The site on acyl-coenzyme A thioesterase 13 from Malvaceae posed a problem of mixed chemistry. A binder had to cover hydrophobic side chains on β-strands while accommodating the acidic and basic groups beside them and a charged loop nearby.

Target sequence: MEGEKLPRISRKGIQEYLNKEMPHVELQNITAKGLIIDHARKGFVRCTFIIPPSASDAHGNWQVGAIATIVDIVASMAICTETAIIRGNVTMDYNISYYSSAKIQEEVEIVAKVVGNKGKLSSTRVEVKKKDDGELIAIAKQWTASNEFRAPWINHPSKL

Starting nanobody (VHH) sequence: EVQLVESGGGLVKPGGSLRLSCAASGFRIQYNTMAWFRQAPGKEREFVSKIDSDGIIDYADSVKGRFTISRDNAKNSLYLQMNSLRAEDTAVYYCARERLYDGRRAYIWGQGTLVTVSS

The two are predicted to dock like this:
């Protein structure tokens, strides 16, 4: 009866889905391999990540496009905790502000919260911080639409 | 330099209480998952309790209702209040910081503090 719902809306269930799907999406596999979900509850996901060389620029800094990619992944997981829907979600808009850099092998925390829902639209806020001292790396805001828009890409099964 | 220094262990009678402390330096505990583990003689080190950066707490079943984990972010210190102690709680207790290593969780350990529960 229900469409593309995740079988288990839990830290473990979302982690298993991510691990299954990430190897099939090369950009995600290059930029976010090793992403660990520490906690998940309705409208909230917290993750830990160690920055790999593959996600770094020529100076050893975490590449801003890699940050954008992992932010989108974590935001999508937060939306799933709110709606139980894992597929058919389309990022409509997002803004990322960068406050500091981080180096290869640094451990970071990525927290996504659903801050609003209206119909088929969800709004998320994502914060990225260094785990050693809590230094802010980035803040992002994202709009996501689900099942309301029938654009050709909205049916892509690997939108994570 | 990251260091974890436990204190507060000692000898206590069954039914008694102890409070363990762990002073952290070189990082801020408030942004990290911090844990207590214990190791009894001849046994593997086992999980006791943890508190994550959001303040979410987990306990091993064997200690639920008797032990309370807490932290003081201003003092950068982790605590374990141990009540209703039993002989089976006798162990070296370790403070730990959870880290990722190569996609897996690992721990940075303190030196441990001995708790002996004996008549």
């Amino acid at each position: 009866m229900e469409g593309e719902k995740l079988p288990r809306i839990s830290r473990k269930g979302i982690q298993e889905y991510l691990n299954k799907e990430m190897p099939h999406v090369e950009l995600q596999n290059i930029t976010a391999k090793g992403l660990i979900i520490d906690h998940a509850r309705k409208g909230f996901v917290r993750c830990t990540f160690i920055i790999p060389p593959s996600a770094s620029d020529a100076h050893g800094n975490w590449q801003v496009g890699a940050i954008a990619t992992i932010v989108d992944i974590v935001a999508s997981m937060a939306i799933c905790t709110e709606t139980a829907i894992i597929r058919g979600n389309v990022t409509m808009d997002y803004n990322i502000s960068y406050y500091s850099s981080a180096k290869i092998q640094e451990e970071v925390e990525i927290v996504a919260k659903v801050v609003g829902n209206k119909g088929k639209l969800s709004s998320t806020r994502v914060e990225v911080k260094k785990k050693d001292d809590g230094e802010l790396i980035a803040i992002a805001k994202q709009w996501t639409a689900s099942n309301e828009f029938r654009a050709p890409w909205i049916n892509h099964p690997s939108k994570l | 330099e990251v260091q974890l220094v436990e204190s507060g262990g000692g000898l206590v009678k069954p039914g008694g209480s102890l409070r363990l402390s762990c002073a952290a330096s070189g990082f801020r505990i408030q942004y990290n998952t911090m844990a207590w583990f214990r190791q009894a003689p001849g046994k593997e080190r086992e999980f006791v309790s943890k508190i994550d950066s959001d303040g979410i707490i987990d306990y091993a079943d064997s200690v639920k209702g008797r032990f309370t984990i807490s932290r003081d972010n201003a003092k950068n210190s982790l605590y374990l209040q141990m009540n209703s102690l039993r002989a089976e709680d006798t162990a070296v207790y370790y403070c730990a910081r959870e880290r990722l290593y190569d996609g897996r969780r690992a721990y940075i350990w303190g030196q441990g503090t001995l708790v002996t529960v004996s008549s």

All structures and binding effects were computed rather than measured. Numbering ran sequentially along each chain, not by an antibody scheme. Each mutant was made from and compared with the incumbent, the best design so far, and its changes were carried forward only if predicted binding strengthened.

The first mutant carried R97Y in CDR3, where the arginine had formed a salt bridge with target D132. Predicted binding was far weaker, and the nanobody could not be placed reliably on the target. A neutral tyrosine could not replace the charge pair, which probably helped anchor the loop.

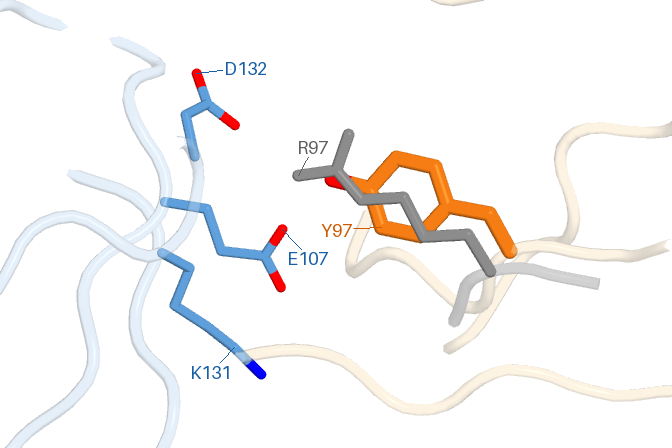
R97Y is shown near target E107, K131 and D132, with the old side chain gray, the new one orange and target residues blue. Throughout, dashed lines are the polar contacts of just the one model drawn; the text counts only contacts that most of the models share.

I57T altered a CDR2 residue that had no persistent contact with the target. Predicted binding was essentially unchanged. Threonine made no lasting contact either, consistent with a position outside the interface.

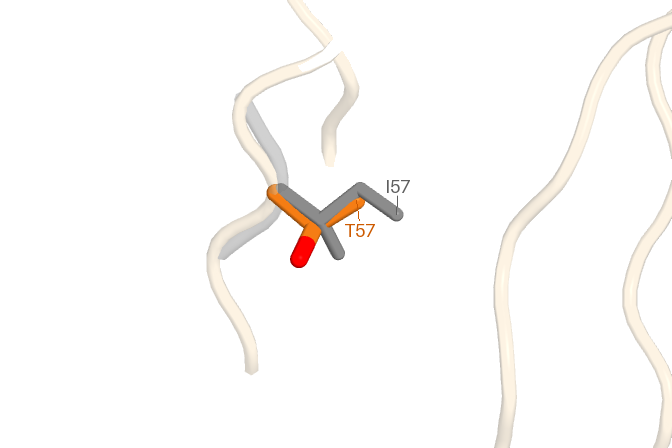
I57T is shown with no target residue close enough to be drawn.

N32D+G103E replaced a CDR1 asparagine hydrogen-bonded to the backbone of target K131 and a CDR3 glycine that grazed target I36. The pair weakened predicted binding greatly and left the binding geometry uncertain. Aspartate's inability to donate that hydrogen bond, or the new bulk and charge at 103, could have been responsible.

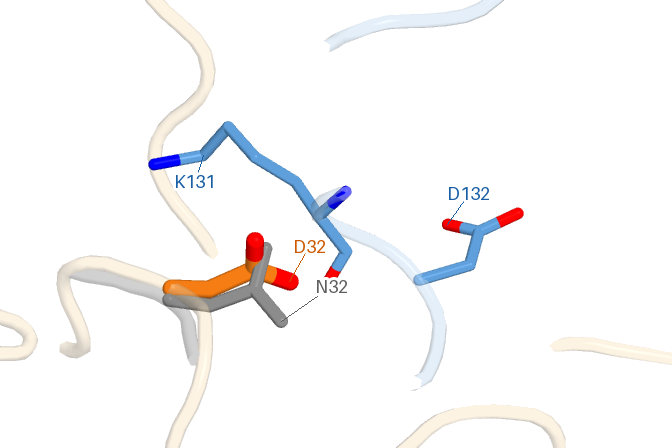
N32D is laid onto the incumbent's pose beside target K131 and D132.

R28H changed a CDR1 residue that lay against target D133 and shared a backbone-to-backbone hydrogen bond with D132. Predicted binding held about level. Histidine preserved these contacts, suggesting that arginine's charge was dispensable here.

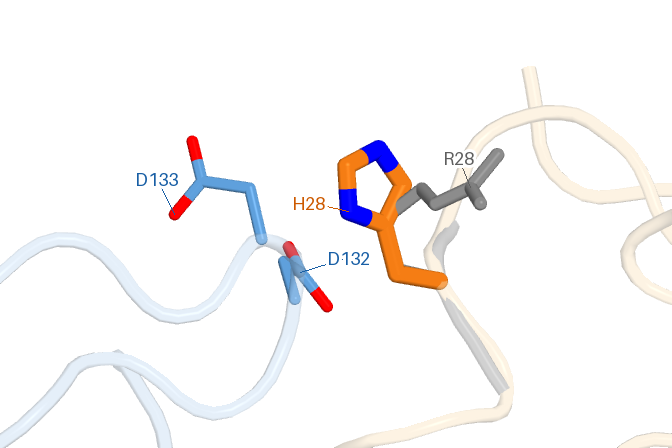
R28H is shown beside target D132 and D133.

R28Y put tyrosine in place of the same arginine, next to target D132 and D133. Predicted binding became much weaker, with no dependable model of the complex. Since histidine had been tolerated, the larger, less polar ring may have suited this acidic loop poorly, although the contacts did not establish why.

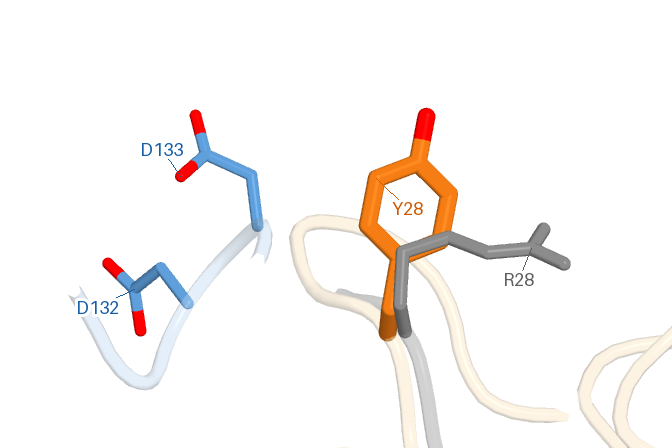
R28Y is shown beside target D132 and D133.

L100E replaced the CDR3 leucine that rested against target I36, T48, F49 and I50 and hydrogen-bonded through its backbone to E107. The result was far weaker predicted binding and no well-defined complex. A carboxylate was probably costly on this partly hydrophobic patch, particularly near the negative charge of target E107.

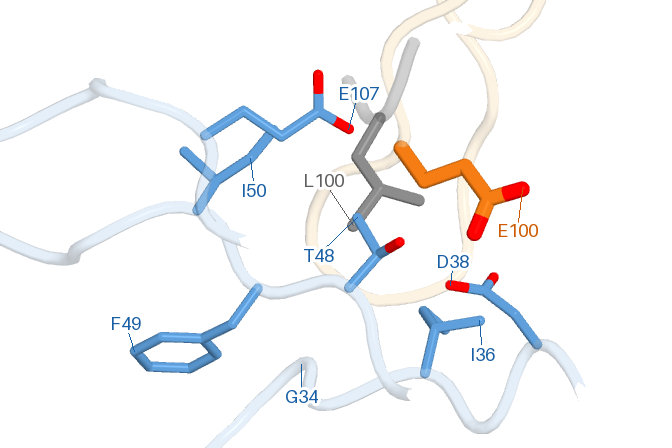
L100E is shown among target I36, D38, T48, I50 and E107.

Y31E+R97Y removed both the CDR1 ring that contacted target K131, D133 and G134 and the arginine paired with D132. Predicted binding was much weaker, and the nanobody's placement was unresolved. R97Y had done this alone, so the effect of Y31E could not be judged.

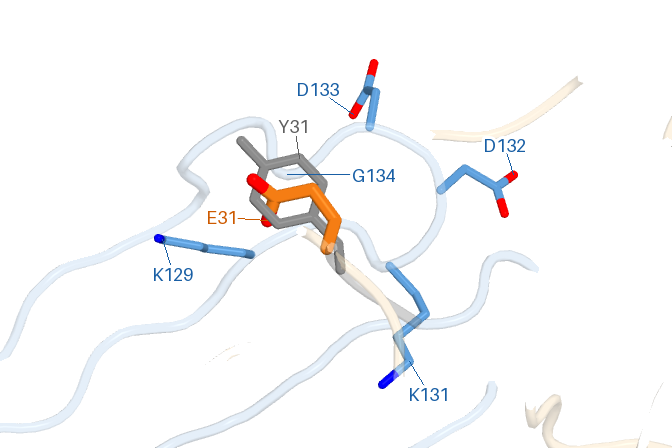
Y31E is shown beside target K129, K131, D132, D133 and G134.

N32I+L100V exchanged the asparagine bonded to the target K131 backbone and the leucine covering the patch around target I36. Predicted binding weakened sharply, and no trustworthy arrangement emerged. Isoleucine lacked a side-chain donor and β-branched valine may have fitted poorly, but neither change was tested alone.

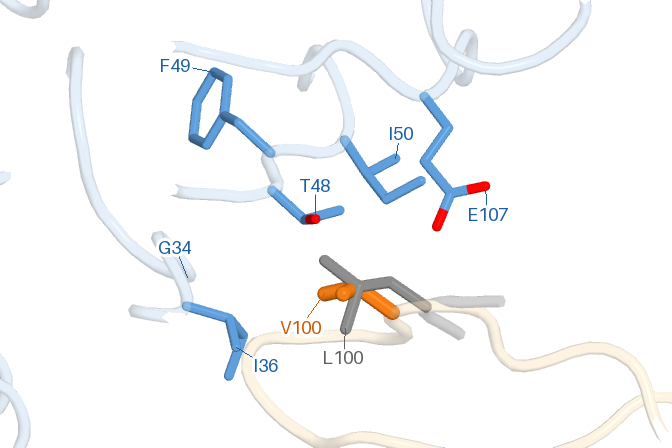
L100V is shown near target I36, T48, F49, I50 and E107.

L100S+Y101A shortened that same leucine and the adjacent tyrosine, which only brushed target I50. Predicted binding was stronger, and this mutant replaced the starting design as the incumbent. S100 still touched target I36 and I50 and kept the backbone bond to E107, while A101 remained marginal. Smaller side chains may have let CDR3 settle more easily, although the contacts did not explain the gain or assign it to either change.

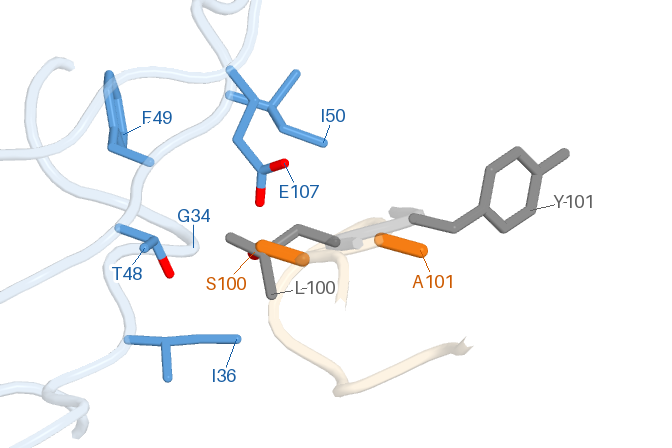
L100S+Y101A is shown near target G34, I36, T48, I50 and E107.

I56F enlarged a CDR2 side chain that leaned on target H39. It made little difference to predicted binding and was not kept. Phenylalanine reached target R41 and F44 as well as H39, so broader contact alone brought no evident benefit.

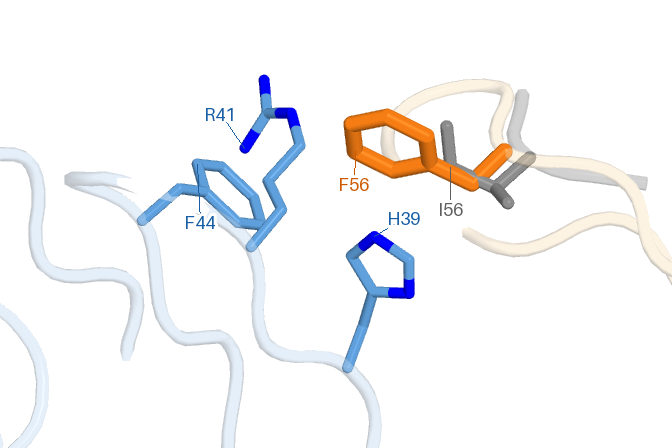
I56F is shown beside target H39, R41 and F44.

Y31T replaced a tyrosine that, in the incumbent, lay against target D133 and G134 and hydrogen-bonded through its backbone to K131. Weaker predicted binding followed. Threonine kept that bond and added one to the K131 backbone, but lost contact with D133. The ring's coverage of the loop was probably worth more than the extra hydrogen bond.

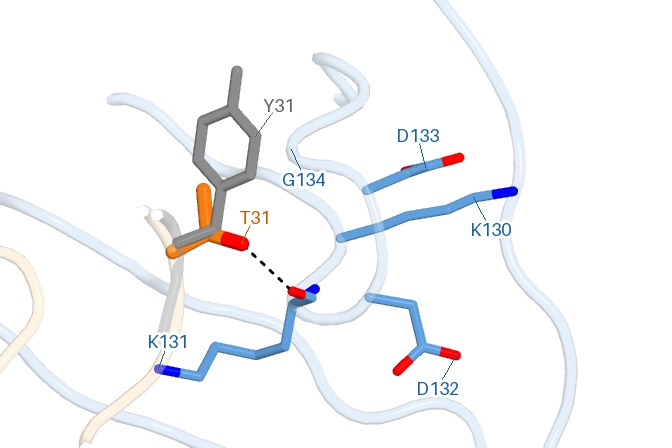
Y31T is shown along the target loop from K130 to G134.

S100P+A101Y changed the serine that contacted target I36, I50 and E107, and restored tyrosine where alanine skimmed I50. Predicted binding was weaker. P100 touched target I36 and T48 but, lacking an amide hydrogen, lost the backbone bond to E107, a plausible cause. Y101 had no stable partner. New contacts elsewhere, including a salt bridge from binder R97 to target E107, did not compensate.

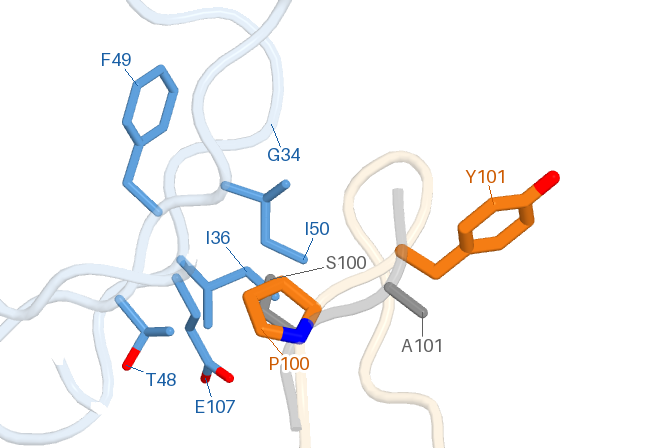
S100P+A101Y is shown near target I36, T48, I50 and E107.

D54E+R105Y altered CDR2 and CDR3. D54 had touched target F44 and paired with R46. R105 had contacted target I36, bonded to the I37 backbone and paired with D38, but sat near the positive R11. Predicted binding strengthened, and both changes entered the incumbent. E54 formed salt bridges with target R41 and R46, while Y105 lay against I36 and hydrogen-bonded to D38. Glutamate's longer reach, relief of repulsion from target R11, or both could have accounted for the gain.

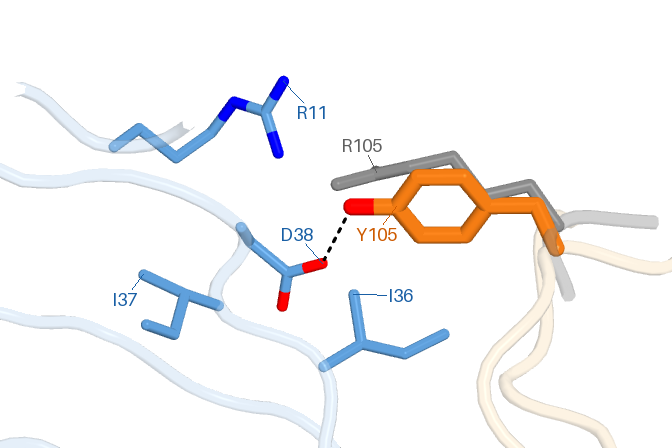
R105Y is shown beside target R11, I36, I37 and D38.

E54D+S100L reverted the glutamate bridging target R41 and R46, along with the serine, which now bonded to the target G34 backbone and contacted I36, T48 and E107. Predicted binding was far weaker, and the complex could not be modelled with confidence. Both residues had been accommodated in the starting design, so their effect apparently depended on the residues at binder positions 101 and 105.

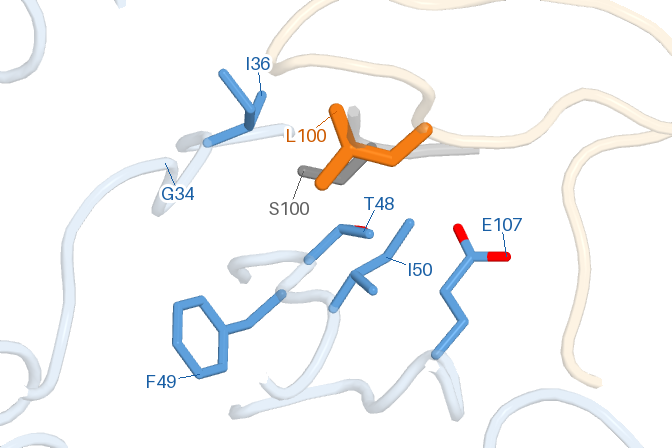
S100L is shown among target G34, I36, T48, I50 and E107.

S100L+A101R replaced the same G34-bonded serine and the alanine at the edge of target I50. This combination gave weaker predicted binding. Leucine regained contact with target F49 and I50 but could not bond to G34, R101 scarcely met I50, and binder Y31 lost its backbone bond to target K131. The missing hydrogen bonds may have outweighed the added hydrophobic contact, although a cost from arginine could not be excluded.

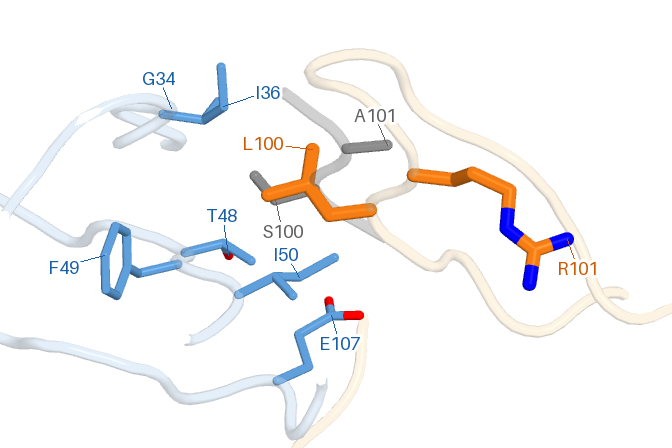
S100L+A101R is shown near target G34, I36, F49, I50 and E107.

S100N substituted an amide for the serine hydroxyl at the position contacting target G34, I36, T48 and E107. Predicted binding grew stronger, and the change was kept. Asparagine hydrogen-bonded to the backbones of target G34 and T48, retained the other contacts and also rested against E107. Its longer polar side chain probably bridged backbone groups that serine could not span.

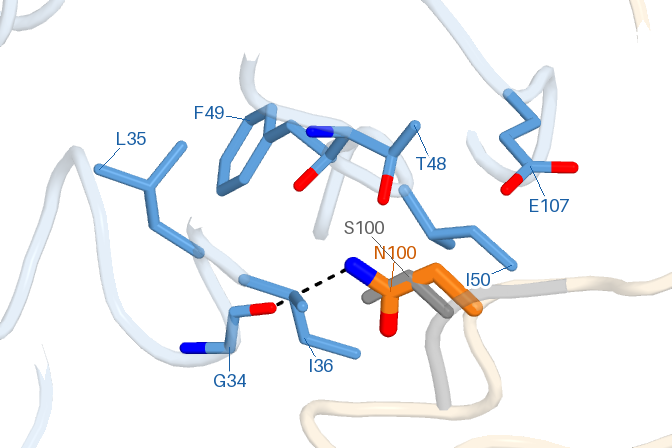
S100N is shown among target G34, L35, I36, T48 and E107.

The best design overall carried D54E+L100N+Y101A+R105Y. Its predicted binding was far stronger than that of the starting design, and its interface was modelled with confidence.

Final sequence: EVQLVESGGGLVKPGGSLRLSCAASGFRIQYNTMAWFRQAPGKEREFVSKIDSEGIIDYADSVKGRFTISRDNAKNSLYLQMNSLRAEDTAVYYCARERNADGRYAYIWGQGTLVTVSS

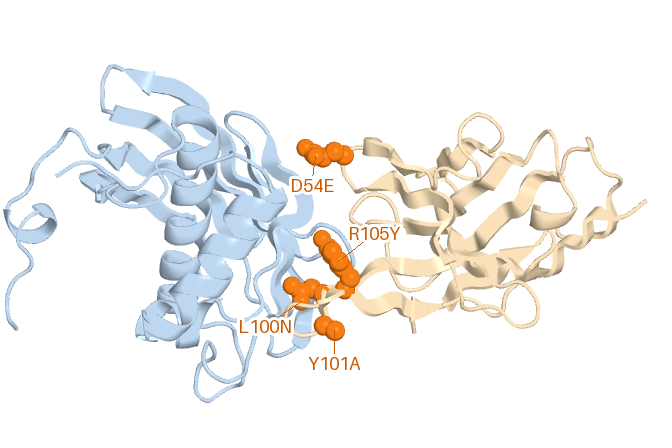
The final complex is shown with the target pale blue, the binder pale orange and side chains that differ from the start as orange spheres.

The predictions favored a binder that matched the target's charges and exposed backbone. At the target's K131–G134 loop, this meant a positive R97 opposite D132, the Y31 ring and, less certainly, a hydrogen-bond donor at 32. On the strands, the best design paired its D52 and E54 with the target's arginines, S53 with target E109 and R99 with target E107. Position 100 did best with a neutral amide that reached the target backbone while keeping its own backbone bond to E107. The longer acid at 54, small residue at 101 and neutral aromatic at 105 were supported only in combination.

The predictions disfavored tyrosine at 28 or 97, threonine at 31 and glutamate at 100, as well as the combinations that put proline, valine or leucine at 100. Extra hydrophobic contact, at either 56 or 100, was not enough to strengthen predicted binding.